# Interface mutations in a minibinder against a Brassica protein

Target sequence: DEARPVGVKASKAKGKSSVSKQASLEEKEKERKEFQNVWELREKDFALKDKLNKQKLLDKLMGKTEPLSELELALKEQLIRDMLCI

Starting binder sequence: MSKEERILATIQAIDRLAKAMGIMDKTVRILYRAGEKEPAESLQKVADKGQKIYDDLVDEALKLMDEKDEEKKNN

The target is a No apical meristem-associated C-terminal domain-containing protein from Brassica, possibly a single domain of it. The site is mostly helical, running from the target's aromatic F35, W39 and F46, through a lysine-rich stretch around L57, to L71, L75 and L79. The 75-residue binder meets it with two helices. All structures and effects on binding are computed predictions, not measurements.

Each variant is made from and compared with the working design, the best so far, which is initially the starting sequence.

## K37→R

Binder K37, on helix 2, only grazes target E31. K37→R has no predicted effect on binding. Arginine keeps the positive charge but finds no stable contact, which suggests a peripheral position. K37 stays.

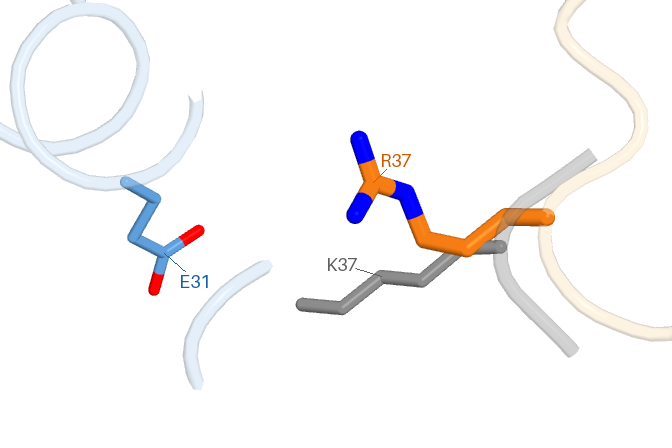
K37→R near target E31, with the old side chain in gray, the new one in orange and target residues in blue. The close-ups each come from a single predicted structure, whose polar contacts are dashed; some don't hold up in repeat predictions, and the text doesn't count them.

## L62→A

Binder L62, on helix 2, lies against target K56, L57 and K60. The L62→A variant is predicted to bind less tightly than the working design and is set aside. Its pose is too uncertain to assign contacts, but a methyl group is probably too small to cover the target's leucine and the aliphatic stems of its lysines.

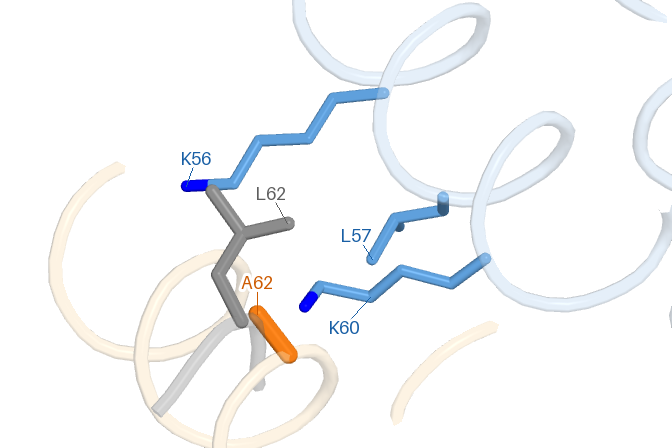
L62→A with target K56, L57 and K60.

## Y32→I

Binder Y32, on helix 1, touches target F35. Against the working design, Y32→I ties on predicted affinity. Isoleucine reaches target R32, F35, Q36 and W39, and binder K26 meets target E43, while binder V28 loses target F35. The wider contact brings no evident benefit, so Y32 stays.

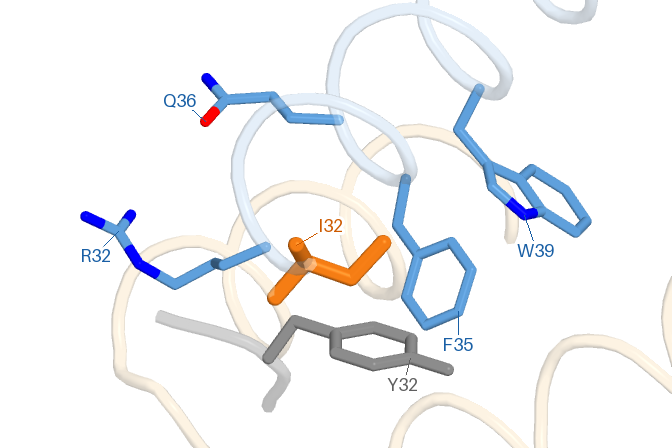
Y32→I with target R32, F35, Q36 and W39.

## E4→D and D25→N

On binder helix 1, E4 rests against the like-charged target E72. Binder D25 contacts target W39 and E43, with a backbone hydrogen bond to W39 and a salt bridge to R42. The double variant is computed to be equivalent to the working design and is not kept. Binder D4 remains near the same negative charge, while N25 keeps the packing but loses the hydrogen bond and salt bridge, suggesting that these add little.

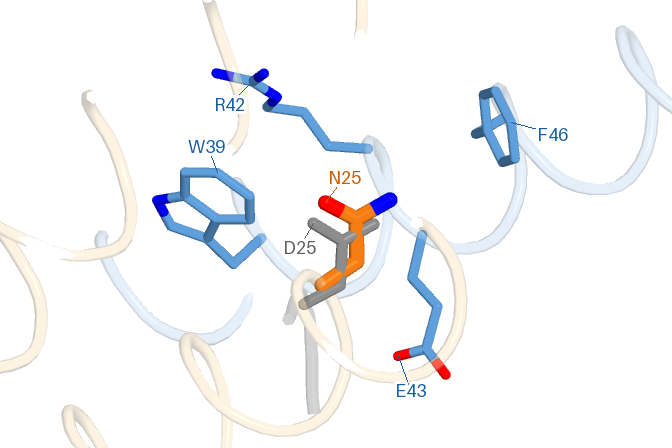
D25→N with target W39, R42, E43 and F46.

## Q51→I

Binder Q51, on helix 2, leans on target F46. In the prediction, Q51→I is probably a neutral change. Isoleucine meets the same ring and gains no other partner, so the added hydrophobicity appears to go unused. Q51 stays.

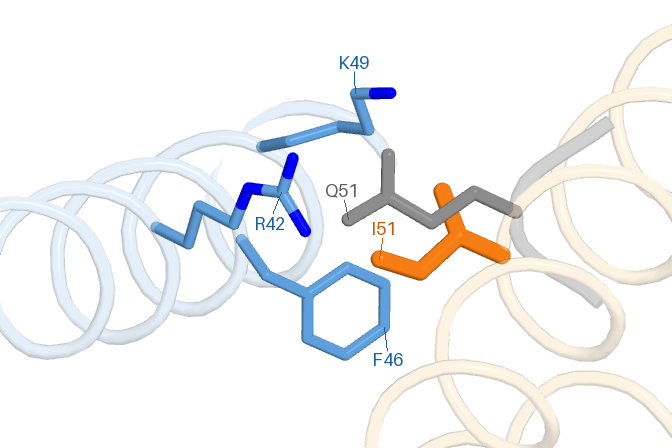
Q51→I with target R42, F46 and K49.

## Q51→M

The same binder glutamine beside target F46 now becomes a flexible methionine. According to the model, Q51→M likely has no effect on binding. Methionine keeps the F46 contact, while binder V28 loses target F35. Polar and nonpolar side chains seem to serve equally here, and Q51 is retained.

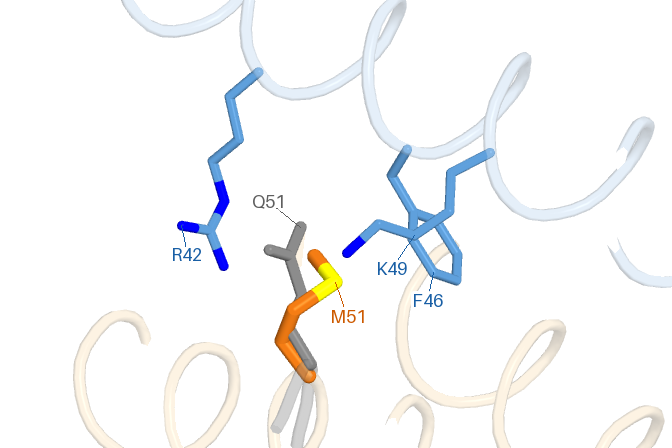
Q51→M with target R42, F46 and K49.

## D25→L and Q44→E

Binder D25 pairs with target R42 and touches W39 and E43, while binder Q44, on helix 2, touches target F35 and W39. Together the mutations leave predicted binding about the same, and neither is kept. Binder L25 trades the polar bonds for packing against target W39, R42, E43 and F46, and binder E44 retains only target W39. The gains and losses may cancel.

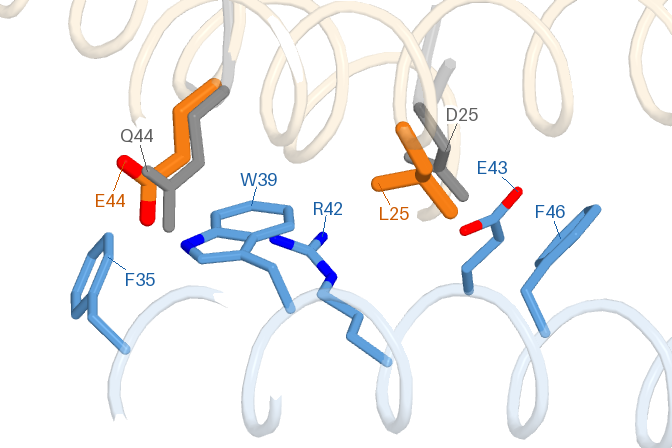
D25→L and Q44→E with target F35, W39, R42, E43 and F46.

## A18→L

Binder A18, midway along helix 1, sits against target F46. The A18→L variant is expected to bind less tightly than the working design, so A18 stays. No reliable pose emerges to explain the loss. Leucine's branched shape may fit poorly beside the ring.

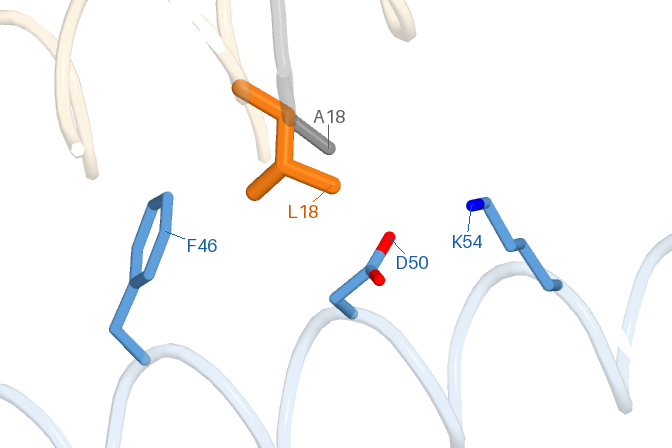
A18→L with target F46, D50 and K54.

## D25→L and Y32→R

This variant replaces binder D25, the salt-bridge partner of target R42, and binder Y32, which touches target F35. It matches the working design in predicted affinity and is not kept. Binder L25 meets target E43 and F46, and the new arginine lies against target F35 and W39. Arginine's long stem and flat end may stand in for the tyrosine ring.

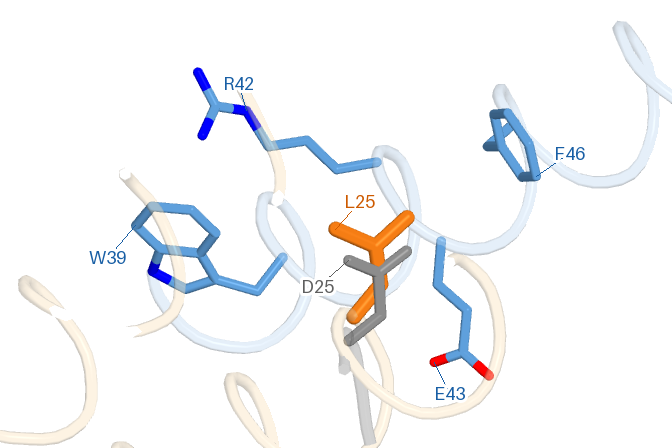
D25→L with target W39, R42, E43 and F46.

## L8→F

Binder L8, early in helix 1, contacts target L71 and E72. L8→F is computed to bind better than the working design. Phenylalanine settles against target L71 and L75, so the likely benefit is a larger nonpolar face meeting leucines in place of a glutamate. Binder Q12 also gains a hydrogen bond to target Q78, and binder K68 a salt bridge to target E72. F8 is carried forward.

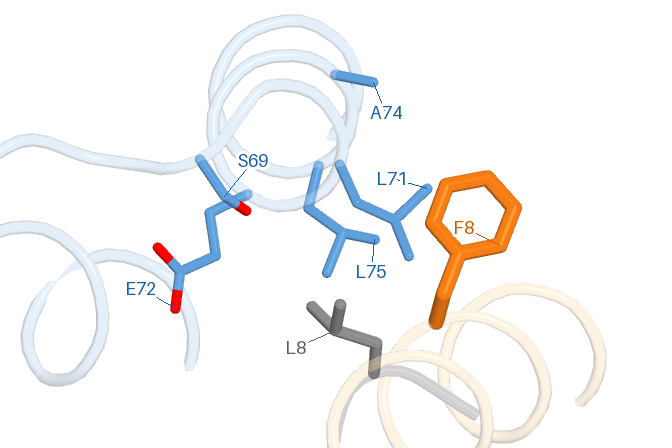
L8→F with target S69, L71, E72, A74 and L75.

## I11→Y and D25→L

Binder I11, on helix 1, touches target L57 and L75, and binder D25 engages target W39, R42 and E43. The model marks the double variant as probably a better binder, and it becomes the working design.

Binder Y11 extends across target K54, L57, L75, Q78, L79 and D82 and hydrogen-bonds to D82. A ring tipped with a hydroxyl plausibly suits this leucine patch with an acid at its edge. Binder L25 covers target W39, R42, E43 and F46. The earlier ties involving D25→L hint that tyrosine matters more, but no variant isolates either mutation, so the gain belongs to the pair.

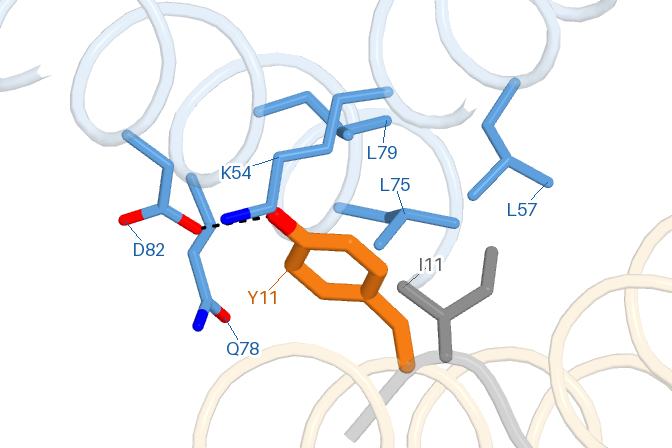
I11→Y with target K54, L57, L75, Q78, L79 and D82.

## M65→I

In the working design, M65 on helix 2 nestles against target L57, K60 and L61. M65→I weakens predicted binding. Isoleucine retains only target K60, probably because its shorter, branched side chain cannot reach the leucines. Binder F8 also loses target L71, and binder Q12 its hydrogen bond to target Q78. M65 stays.

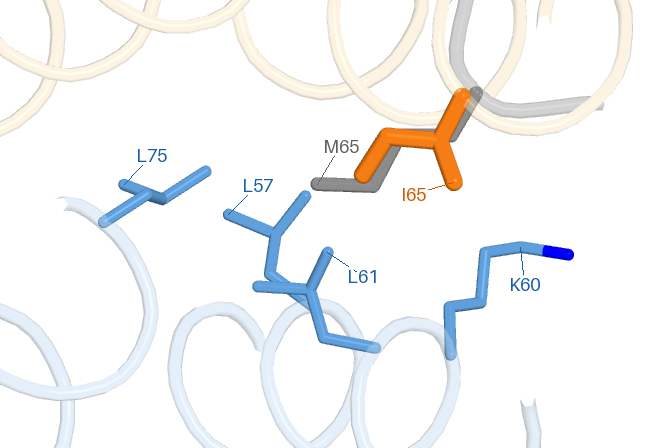
M65→I with target L57, K60, L61 and L75.

## I7→R and L25→M

On binder helix 1, I7 just brushes target L75, and L25 covers target W39, R42, E43 and F46. The double variant is modelled as binding less tightly than the working design and is dropped. Binder R7 forms a salt bridge with target E72, and binder M25 keeps leucine's partners, but binder K72 loses its salt bridge to target E66. A charge beside the leucine patch may be costly, although the two mutations cannot be separated.

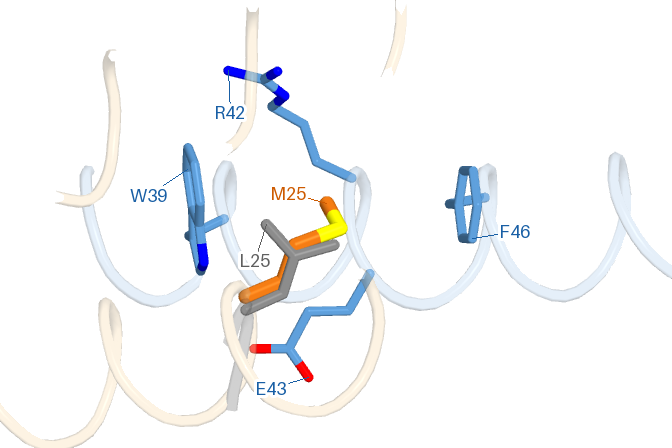
L25→M with target W39, R42, E43 and F46.

## L62→I

Binder L62, against target K56, L57 and K60, is exchanged for its isomer. L62→I is level with the working design on predicted affinity. Isoleucine touches only target K56. Taken with the alanine variant, this suggests that nonpolar bulk matters more here than the exact partners. L62 stays.

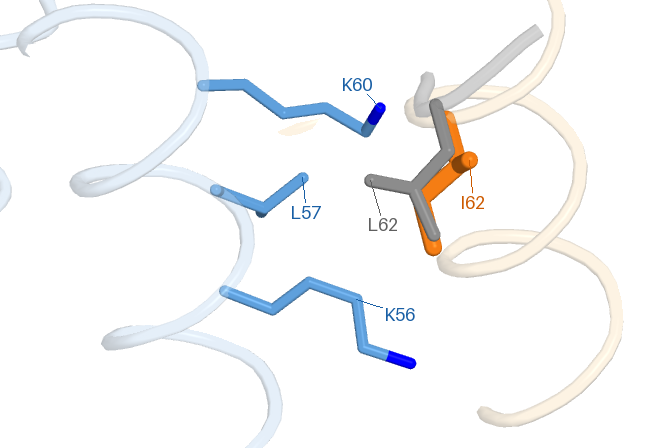
L62→I with target K56, L57 and K60.

## Y32→K

Binder Y32 now contacts target F35 and W39. Computed binding for Y32→K is equivalent to that of the working design. Lysine keeps target F35, presumably through its aliphatic stem, and binder R33 gains a hydrogen bond to target Q36. An aromatic ring again seems unnecessary here, but Y32 remains.

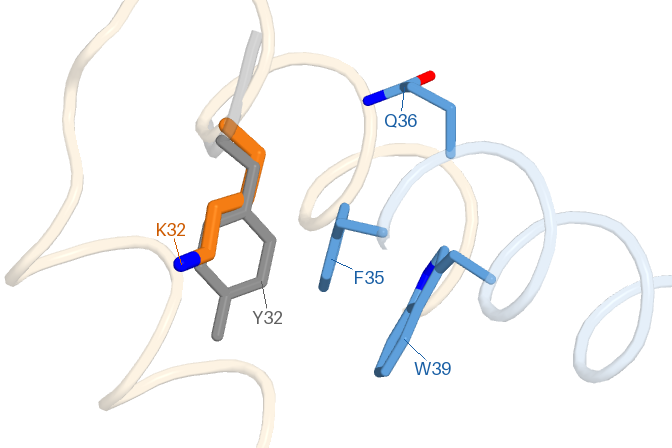
Y32→K with target F35, Q36 and W39.

## A18→Y

Binder A18, beside target F46, becomes a much larger aromatic residue. The prediction rates A18→Y as probably neutral, and it is not kept. Tyrosine lies along target F46, A47 and D50. Size alone is therefore unlikely to explain the leucine result: a flat ring may fit better, or the mutations adopted since may alter what is tolerated.

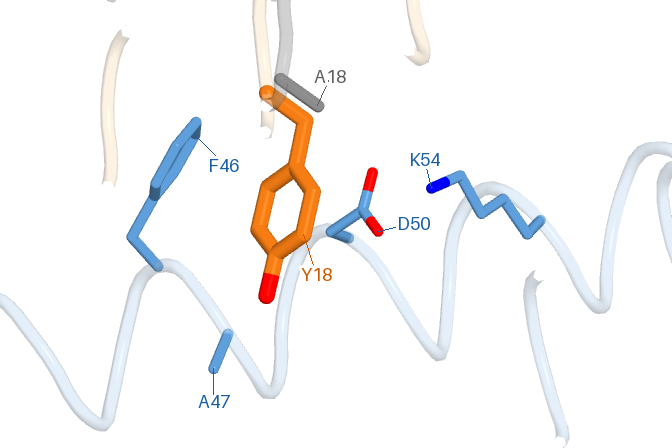
A18→Y with target F46, A47, D50 and K54.

## Q44→E

Binder Q44, which now touches only target W39, is mutated on its own. From the model, Q44→E likely leaves binding unchanged. The similarly shaped glutamate keeps that contact and forms no salt bridge with target R42, so its charge appears to add nothing. Q44 stays.

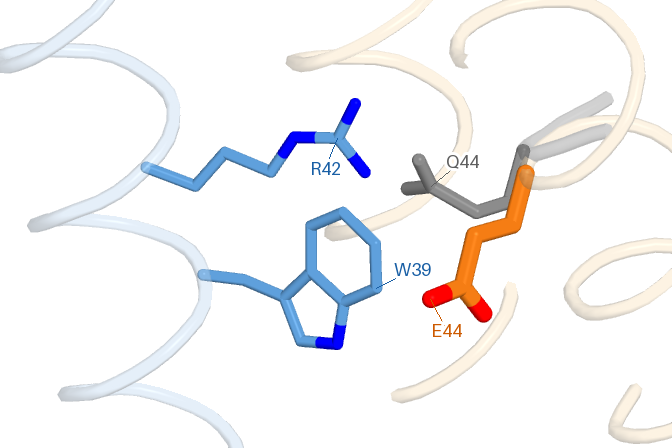
Q44→E with target W39 and R42.

## E4→K and A47→S

Binder E4 hydrogen-bonds to target S69, touches L71 and lies near the like-charged E72. Binder A47, on helix 2, scarcely reaches target R42. The pair has no predicted effect on binding and is not kept. Binder K4 rests against target S69 and E72, while binder S47 makes no lasting contact. Any relief of repulsion may be offset by the loss of the salt bridge between binder K68 and target E72.

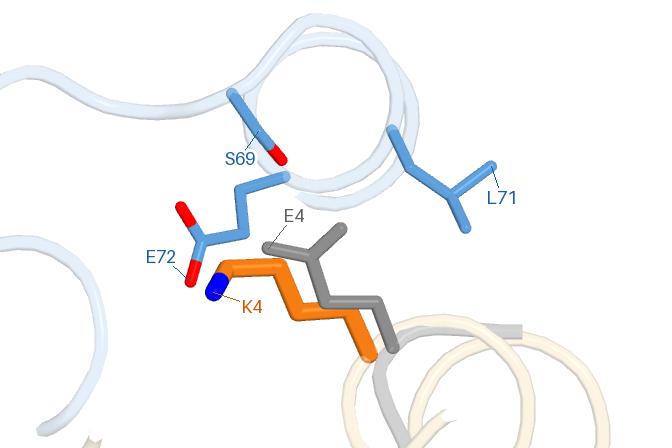
E4→K with target S69, L71 and E72.

## R33→M

Binder R33, late in helix 1, has no persistent partner on the target. The R33→M variant is predicted to bind more tightly than the working design. Methionine lies against target R32 and Q36, and binder Y32 shifts from target W39 to target R32. An uncharged side chain can probably approach the target's arginine more easily than another arginine can. M33 is carried forward.

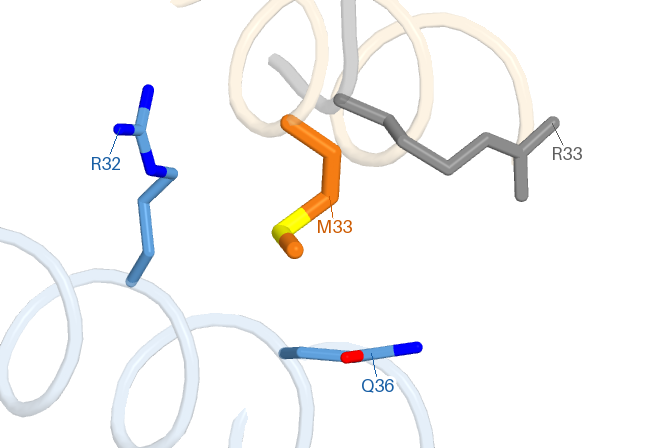
R33→M with target R32 and Q36.

## The final design

The best design carries L8→F, I11→Y, D25→L and R33→M. It is predicted to bind far better than the starting design, and its interface is modelled with confidence.

Final binder sequence: MSKEERIFATYQAIDRLAKAMGIMLKTVRILYMAGEKEPAESLQKVADKGQKIYDDLVDEALKLMDEKDEEKKNN

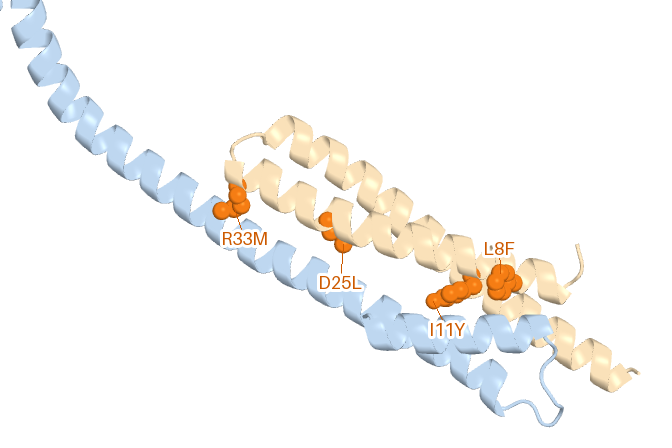
The final complex, with the target in pale blue, the binder in pale orange and side chains that differ from the start as orange spheres.

## What this target wants from a binder

On binder helix 1, the predictions favor aromatic residues facing the target's leucine patch: phenylalanine at 8 against L71 and L75, and tyrosine at 11 reaching D82. The tyrosine is favored together with leucine at 25, which spans target W39 to F46. At binder position 33, methionine is preferred to arginine beside target R32.

On binder helix 2, they favor a bulky aliphatic residue at 62, either leucine or isoleucine, and methionine's reach at 65 toward target L57 and L61. Binder Y54 hydrogen-bonds to target D50 and N53, and binder D15, D48, D55 and D66 pair with target K54, R42, K49 and K60, though no variant tests these positions.

Binder positions 4, 32, 37, 44, 47 and 51 tolerate the substitutions tried without predicted gain, even where contacts are added. The predictions disfavor alanine at 62, isoleucine at 65, arginine at 7 combined with methionine at 25, and leucine at 18, at least in the starting sequence.